Minibinder mutations against a Sorangium putative restriction endonuclease

The target is a putative restriction endonuclease domain-containing protein from Sorangium.

Target sequence: MSDCARRATYQDVLDTPPNQVAEVLNGVLHATPRPSVSSRNVTSVLAGELYLPFRRGIKGPGRWALLVEPELHLGTDPDIVIPDIAAWRRDRMPQIPMRNAAIFLAPDWVCEVISPSTEALDRRDKMEIYARELVAHYWLIDPRLRLLEVYRIDGGRFARVGTWEGDVTVRAAPFDAVEIELGVLWQE

Starting binder sequence: LRELADAVLELLKGVPYIRNYLAYRLAFILNVEKNAKDPEAKRLIREFEAELQRAYDNGAEPEEFLRIAHKFSKKFTRYIQRKDDEAKR

This is the structural model for those sequences.
């Protein structure tokens, strides 16, 4: 009897019903619920806060590409991951691949908005994959705790370099060139 | 390096997934080659070119080009990260 634990592939992602988010993490297919309204709000507001200073260079340094919910194919197997937001420095992504459905280059920054159903994956499987691919910074945002955790790659592992909560104004790496008022992420 | 890269991409035209994977890495790596002047960057460029040339000359399977692209994408990413850390001193 052959091993029934076959590696999941992109076809398995494509075959997943559209009411779920399908990812392949270390060869295992994970189908999770679509994001809640609170998660979508955090994603939307944060992308808005970063877009002008970092994508367009308006009152900020520019030189980033930002995408919401990009489909990423990472590594050679590959792992197939859909973070809430990801960004690339333009010296690593000189042109955004507008004709592609997926991106094959690991981001320089990833943000996951966690929920009870996804937290274990964001803190373990996905964190390990992003570290393996040398993503420089990883943000975890928990809207229930009104919490931002910032991690930086160090020797192949993520080290937490900042934690903020509530209604504070922060300069969080790699976007520390501007201030972000965290309260806007939780504003109803 | 550009001439070799073009030859490899032509070789892979029948395997678009792997060709695209390599093409993205090549754009990144060629940008490093254009802008970096230190010995470490030059050594990494020479290593990449040598492995790519060997794979091309030996008629390697498309998956070997994928492994080479991923391996060196990580090496160049580490290089950039080290340079960023040094600049923050």
């Amino acid at each position: 009897m052959s091993d029934c634990a076959r590696r999941a592939t992109y076809q398995d992602v494509l075959d997943t019903p559209p009411n779920q988010v399908a990812e392949v993490l270390n060869g295992v297919l994970h189908a999770t619920p679509r994001p809640s309204v609170s998660s979508r709000n955090v994603t939307s507001v944060l992308a808005g806060e970063l877009y002008l200073p970092f994508r367009r260079g308006i009152k900020g340094p520019g030189r980033w590409a930002l995408l919401v919910e990009p489909e990423l194919h990472l590594g050679t197997d590959p792992d197939i991951v859909i973070p809430d937001i990801a960004a690339w420095r333009r010296d690593r992504m000189p042109q955004i691949p507008m004709r592609n459905a997926a991106i094959f280059l690991a981001p320089d920054w990833v943000c996951e908005v966690i929920s009870p159903s996804t937290e274990a994956l964001d803190r373990r499987d996905k964190m390990e994959i992003y570290a393996r691919e040398l993503v420089a910074h990883y943000w975890l945002i928990d809207p229930r705790l009104r919490l931002l955790e910032v991690y930086r790659i160090d020797g192949g592992r993520f080290a937490r370099v900042g934690t903020w909560e509530g209604d504070v104004t922060v300069r969080a790496a790699p976007f520390d060139a501007v201030e972000i008022e965290l309260g806007v992420l939780w504003q109803e | 390096l550009r001439e070799l890269a073009d030859a490899v991409l032509e070789l892979l035209k029948g395997v678009p997934y792997i060709r695209n994977y390599l093409a993205y890495r090549l754009a990144f790596i060629l940008n490093v080659e254009k802008n970096a002047k230190d010995p470490e960057a030059k050594r990494l460029i020479r290593e990449f070119e040598a492995e790519l040339q060997r794979a091309y000359d030996n008629g390697a399977e498309p998956e070997e080009f994928l492994r080479i692209a991923h391996k060196f994408s990580k090496k160049f990413t580490r290089y950039i990260q080290r340079k960023d850390d040094e600049a923050k001193r």

All structures and binding effects described here are computed predictions, not measurements.

Is Tyr24→Gln, in helix 2 of the starting binder, favourable or unfavourable for binding? It is predicted to be strongly unfavourable. Tyr24 rests against the target's Pro97, Asn100 and Phe104 and hydrogen-bonds to Asn100. With glutamine, the binder cannot be placed reliably on the target, so the loss of ring packing is only a possible explanation. The starting design remains the running best.

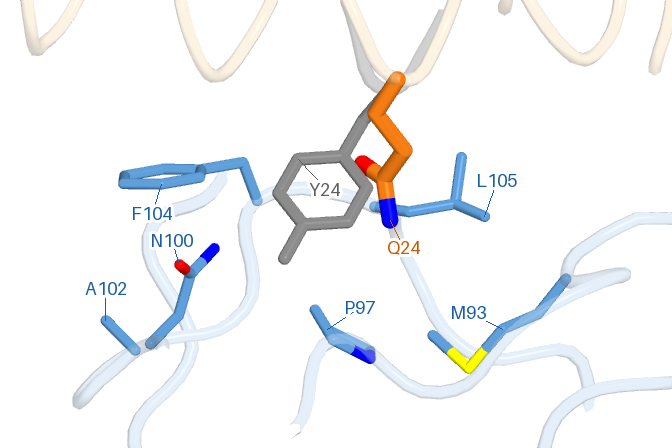
Tyr24→Gln, overlaid on the starting pose, with the old side chain gray, the new one orange and target residues, including Pro97, Asn100 and Phe104, blue. Only one of the repeated predictions is pictured each time, with dashes for its possible hydrogen bonds; the discussion ignores those that don't recur across predictions.

In which direction does Arg25→Tyr, at the next binder position, shift affinity? Upward, by prediction. Both side chains hydrogen-bond to the backbone of target Phe104, but tyrosine also lies against target Leu105. The gain probably comes from covering that hydrophobic side chain while keeping the polar bond. This design becomes the running best.

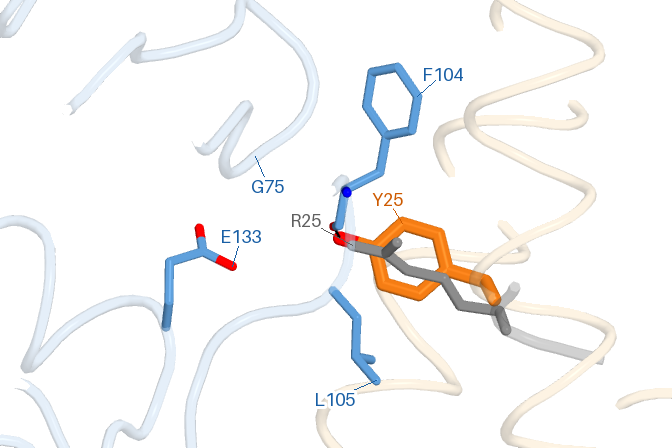
Arg25→Tyr beside target Phe104 and Leu105.

Does Arg78→Val, in helix 4, make this a better binder? No, it is predicted to bind about as well. Arginine leans on target Leu134, which the shorter valine hardly reaches, and binder Ile80 also loses touch with target Arg92. Neither contact seems decisive, and the running best keeps Arg78.

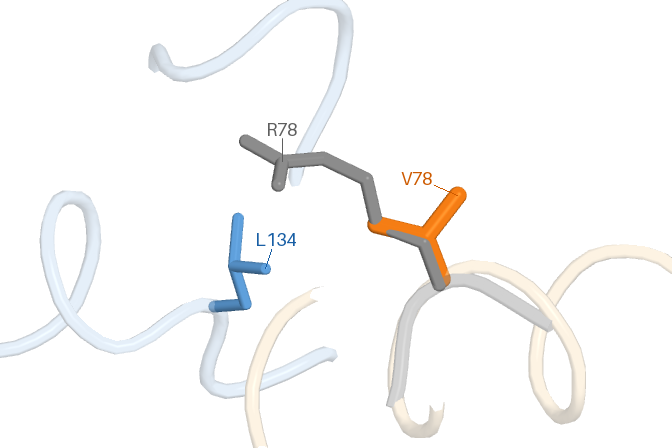
Arg78→Val beside target Leu134.

Does Phe28→Tyr, in the binder's helix 2, favour or hinder binding? Neither; it looks neutral in the prediction. Either ring sits against the target's Arg92 and Leu105. The added hydroxyl hydrogen-bonds to Arg92, but may simply be trading away a similar bond to water. Phe28 stays.

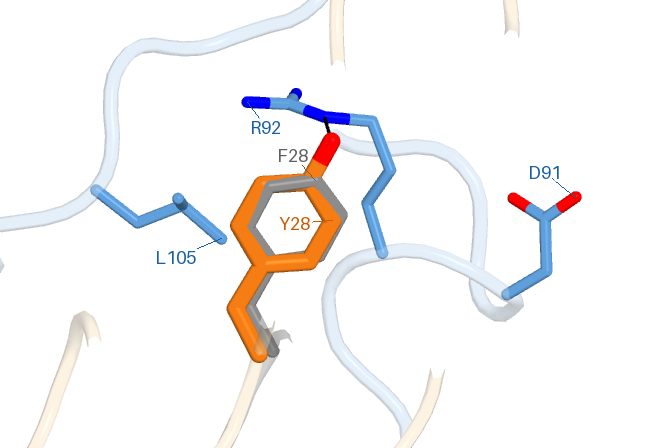
Phe28→Tyr with target Asp91, Arg92 and Leu105.

Which way does Tyr21→Leu, also in helix 2, move affinity? Predicted affinity drops. Tyrosine touches the target's His73, Gly75 and Phe104 and hydrogen-bonds to the Gly75 backbone, while leucine keeps only Phe104. Binder Tyr17 also exchanges target Phe104 for Pro78, and binder Asn31 loses target Pro94, so leucine may unsettle the wider fit. The mutation is not kept.

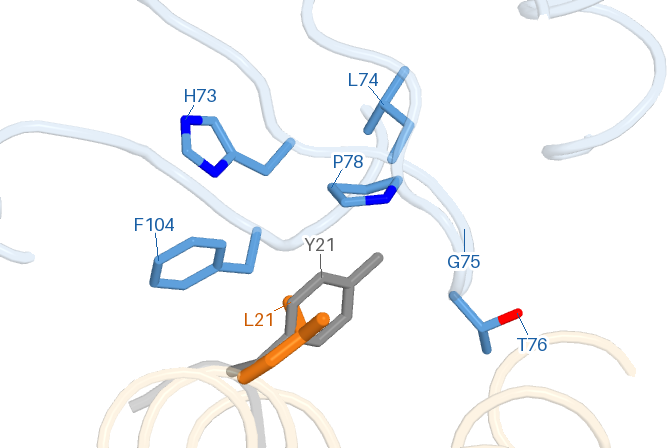
Tyr21→Leu among target His73, Gly75, Pro78 and Phe104.

Is the binder improved by His70→Arg in helix 4? No, it is predicted to be worse. Histidine fits against the target's Gly75, Thr76 and Glu133 and hydrogen-bonds to Glu133. Arginine keeps Gly75 and forms a salt bridge with Glu133, but gives up the other packing and brings its positive charge near target Arg132. Those costs plausibly outweigh the salt bridge, and His70 stays.

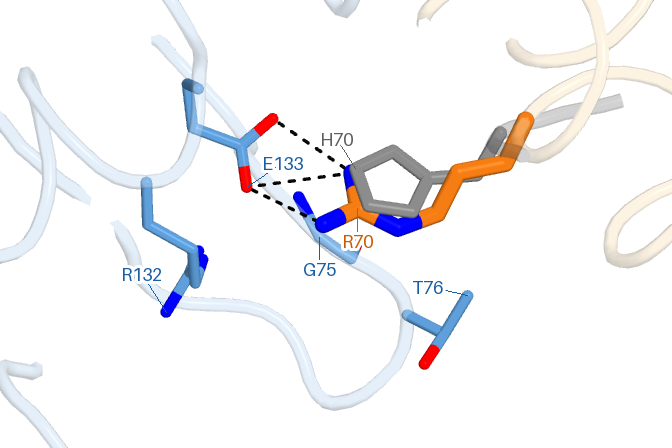
His70→Arg with target Gly75, Thr76, Arg132 and Glu133.

Is Tyr21→Ser in the binder favourable or unfavourable? The prediction is favourable. Like leucine, serine retains only target Phe104, letting go of His73 and Gly75, though here binder Tyr24 gains contact with target Leu105. The direct contacts do not explain why serine and leucine differ. Perhaps a small polar residue lets its neighbours settle more comfortably. The running best now carries Ser21 and Tyr25.

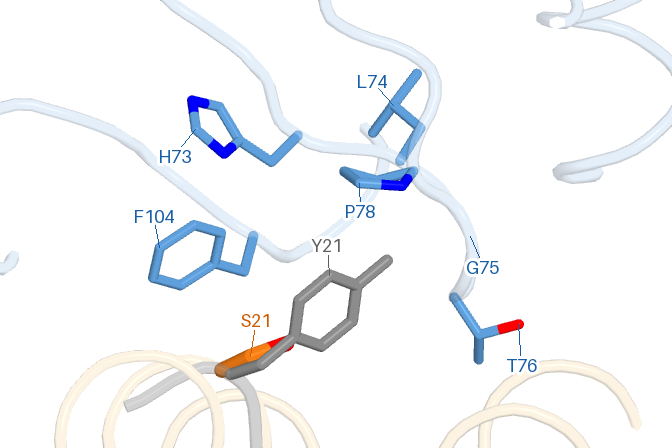
Tyr21→Ser among target His73, Gly75 and Phe104.

Where does His70→Asn take the binder's affinity? Steeply downward, as modelled. Asparagine touches only target Thr76, losing histidine's packing against Gly75 and Glu133 and its hydrogen bond to Glu133. Binder Lys74 picks up a salt bridge with target Glu133, but also nears the like charge of Arg132. Together with the arginine result, this suggests that histidine's combination of shape and hydrogen bonding suits the site. His70 is retained.

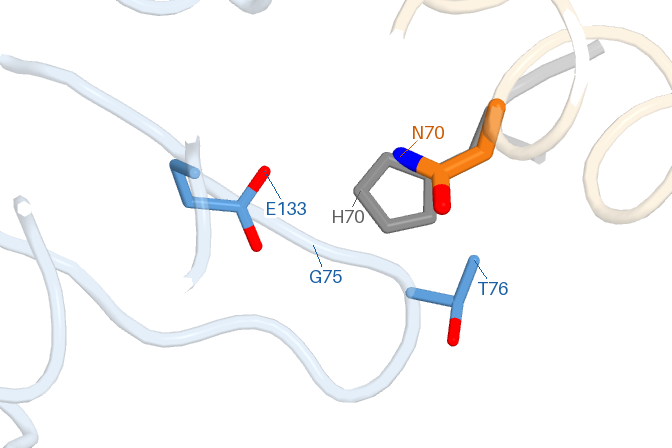
His70→Asn with target Gly75, Thr76 and Glu133.

Does Arg67→Ser, in helix 4, give a better binder? No, predicted binding is much the same. Both residues merely graze target Thr76, so there is little to lose. A salt bridge appears between binder Asp85 and target Arg152 without evident benefit, and the running best is unchanged.

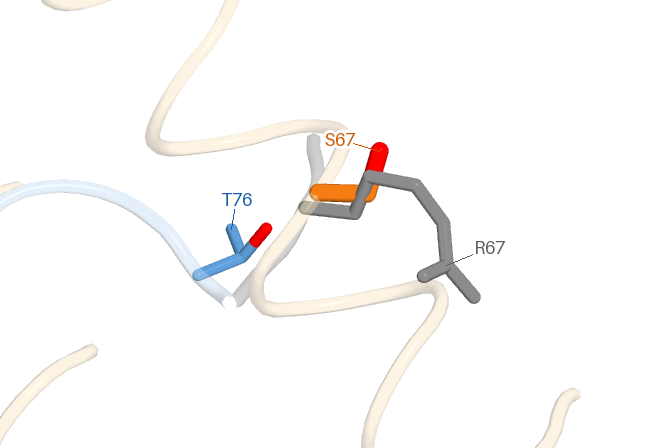
Arg67→Ser beside target Thr76.

Does the binder mutation Tyr25→Leu help or harm binding? It is predicted to do considerable harm. Tyrosine lies against target Leu105, whereas leucine finds no lasting contact with the target, and binder Tyr24 loses a hydrogen bond to the backbone of target Ala102. Hydrophobicity alone seems insufficient without the reach and flat face of the ring. Tyr25 stays.

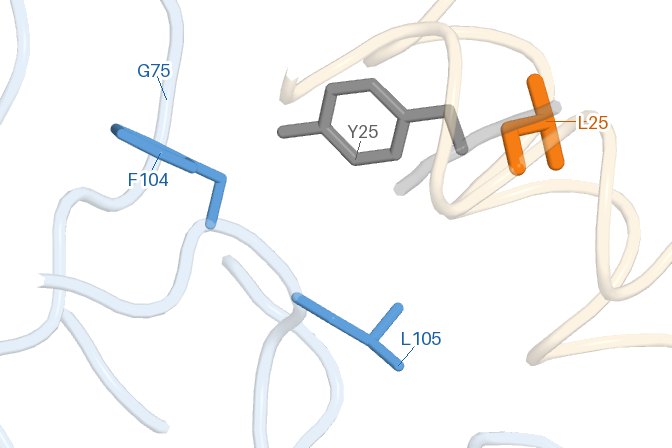
Tyr25→Leu with target Gly75, Phe104 and Leu105.

In which direction does Lys74→Phe, in the binder's helix 4, shift affinity? Predicted affinity falls sharply. Lysine hydrogen-bonds to the backbone of target Arg132 and rests on Leu134. Phenylalanine touches target Glu133 and Leu134 but cannot make that bond, and binder Phe28 loses target Leu105. Lysine's polar tip probably matters, and Lys74 stays.

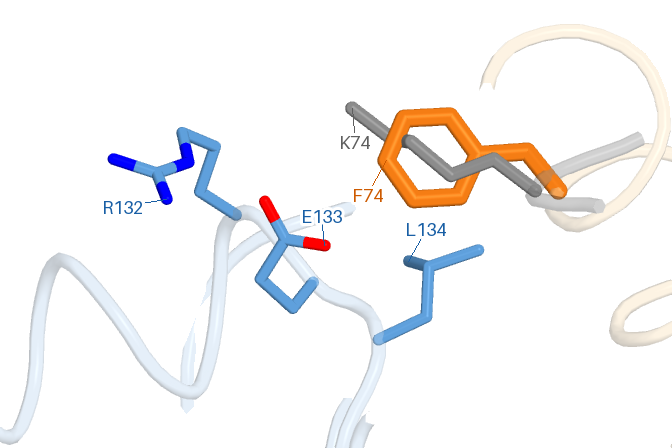
Lys74→Phe with target Arg132, Glu133 and Leu134.

Does Tyr24→Gln, made this time in the present running best, give a better binder? Yes, a far better one by prediction. Glutamine gives up tyrosine's contact with target Leu105, but preserves the packing against Pro97, Ile103 and Phe104 and the hydrogen bonds to Asn100 and the Ala102 backbone. It adds a hydrogen bond to the backbone of target Phe104, and binder Tyr25 now lies against Phe104 too. An amide, able both to donate and to accept hydrogen bonds, is a natural partner for exposed backbone.

The same mutation fares very poorly in the starting design, which lacks only Ser21 and Tyr25. One or both presumably support the pose that glutamine needs, though no design separates their roles. Gln24 joins them in the running best.

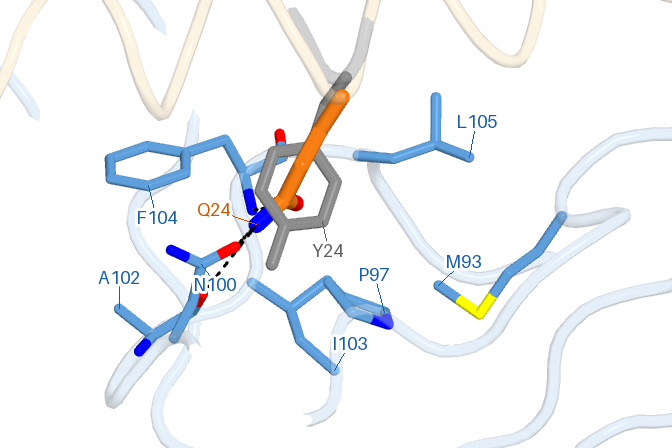
Tyr24→Gln among target Pro97, Asn100, Ala102, Ile103 and Phe104.

Is Asp84→Gly, in the binder's helix 4, favourable or unfavourable? Neither, by prediction. Aspartate's salt bridge with target Arg89 disappears and glycine makes no stable contact, suggesting that this charge pair contributes little. Asp84 stays.

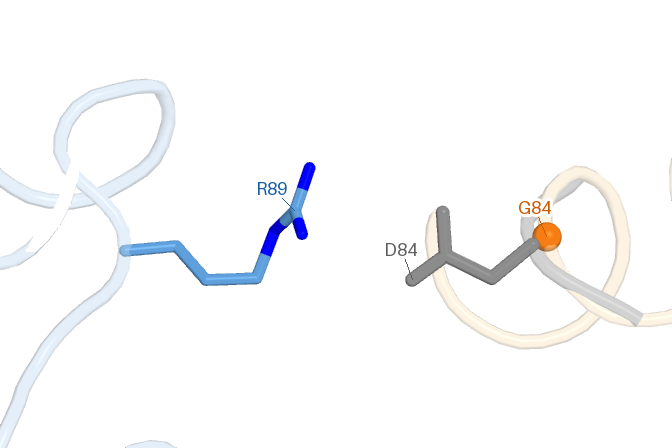
Asp84→Gly beside target Arg89.

Which way does Arg67→Glu move the binder's affinity? Neither way, as modelled. Glutamate settles against target Thr76, which arginine only grazes, yet even a reversed charge seems to matter little here. Arg67 remains.

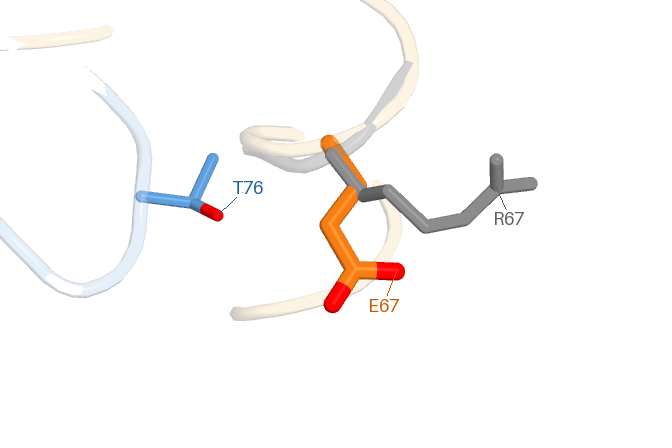
Arg67→Glu beside target Thr76.

Does Asp84→Glu improve the binder? No, predicted binding is about the same. Glutamate keeps the salt bridge with target Arg89 and adds packing against it, but approaches the like charge of target Asp91. These effects may be small or may cancel, and Asp84 is kept.

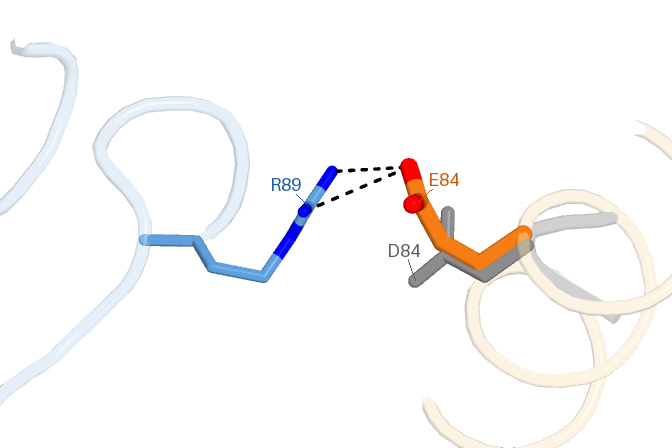
Asp84→Glu beside target Arg89.

The best design overall combines Tyr21→Ser, Tyr24→Gln and Arg25→Tyr, and is predicted to bind far better than the start.

Final binder sequence: LRELADAVLELLKGVPYIRNSLAQYLAFILNVEKNAKDPEAKRLIREFEAELQRAYDNGAEPEEFLRIAHKFSKKFTRYIQRKDDEAKR

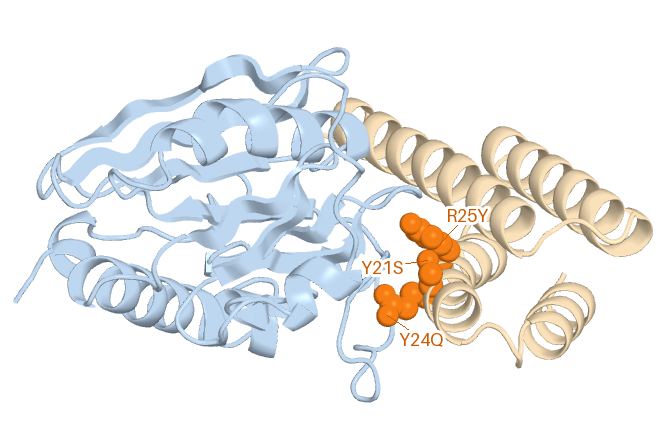
The final complex, with the target pale blue, the binder pale orange and the mutated side chains as orange spheres.

The predictions favour a binder whose helix 2 meets the target around Phe104 and Leu105, with a small polar serine at 21, tyrosine at 25, an aromatic ring at 28 and, given these neighbours, a glutamine at 24 that bonds to the target's backbone. On helix 4 they favour His70 against target Glu133 and Lys74 reaching the backbone of target Arg132. Binder positions 67, 78 and 84 tolerate the mutations tried. The predictions argue against leucine at 21 or 25, arginine or asparagine at 70, phenylalanine at 74, and Gln24 alongside the original Tyr21 and Arg25.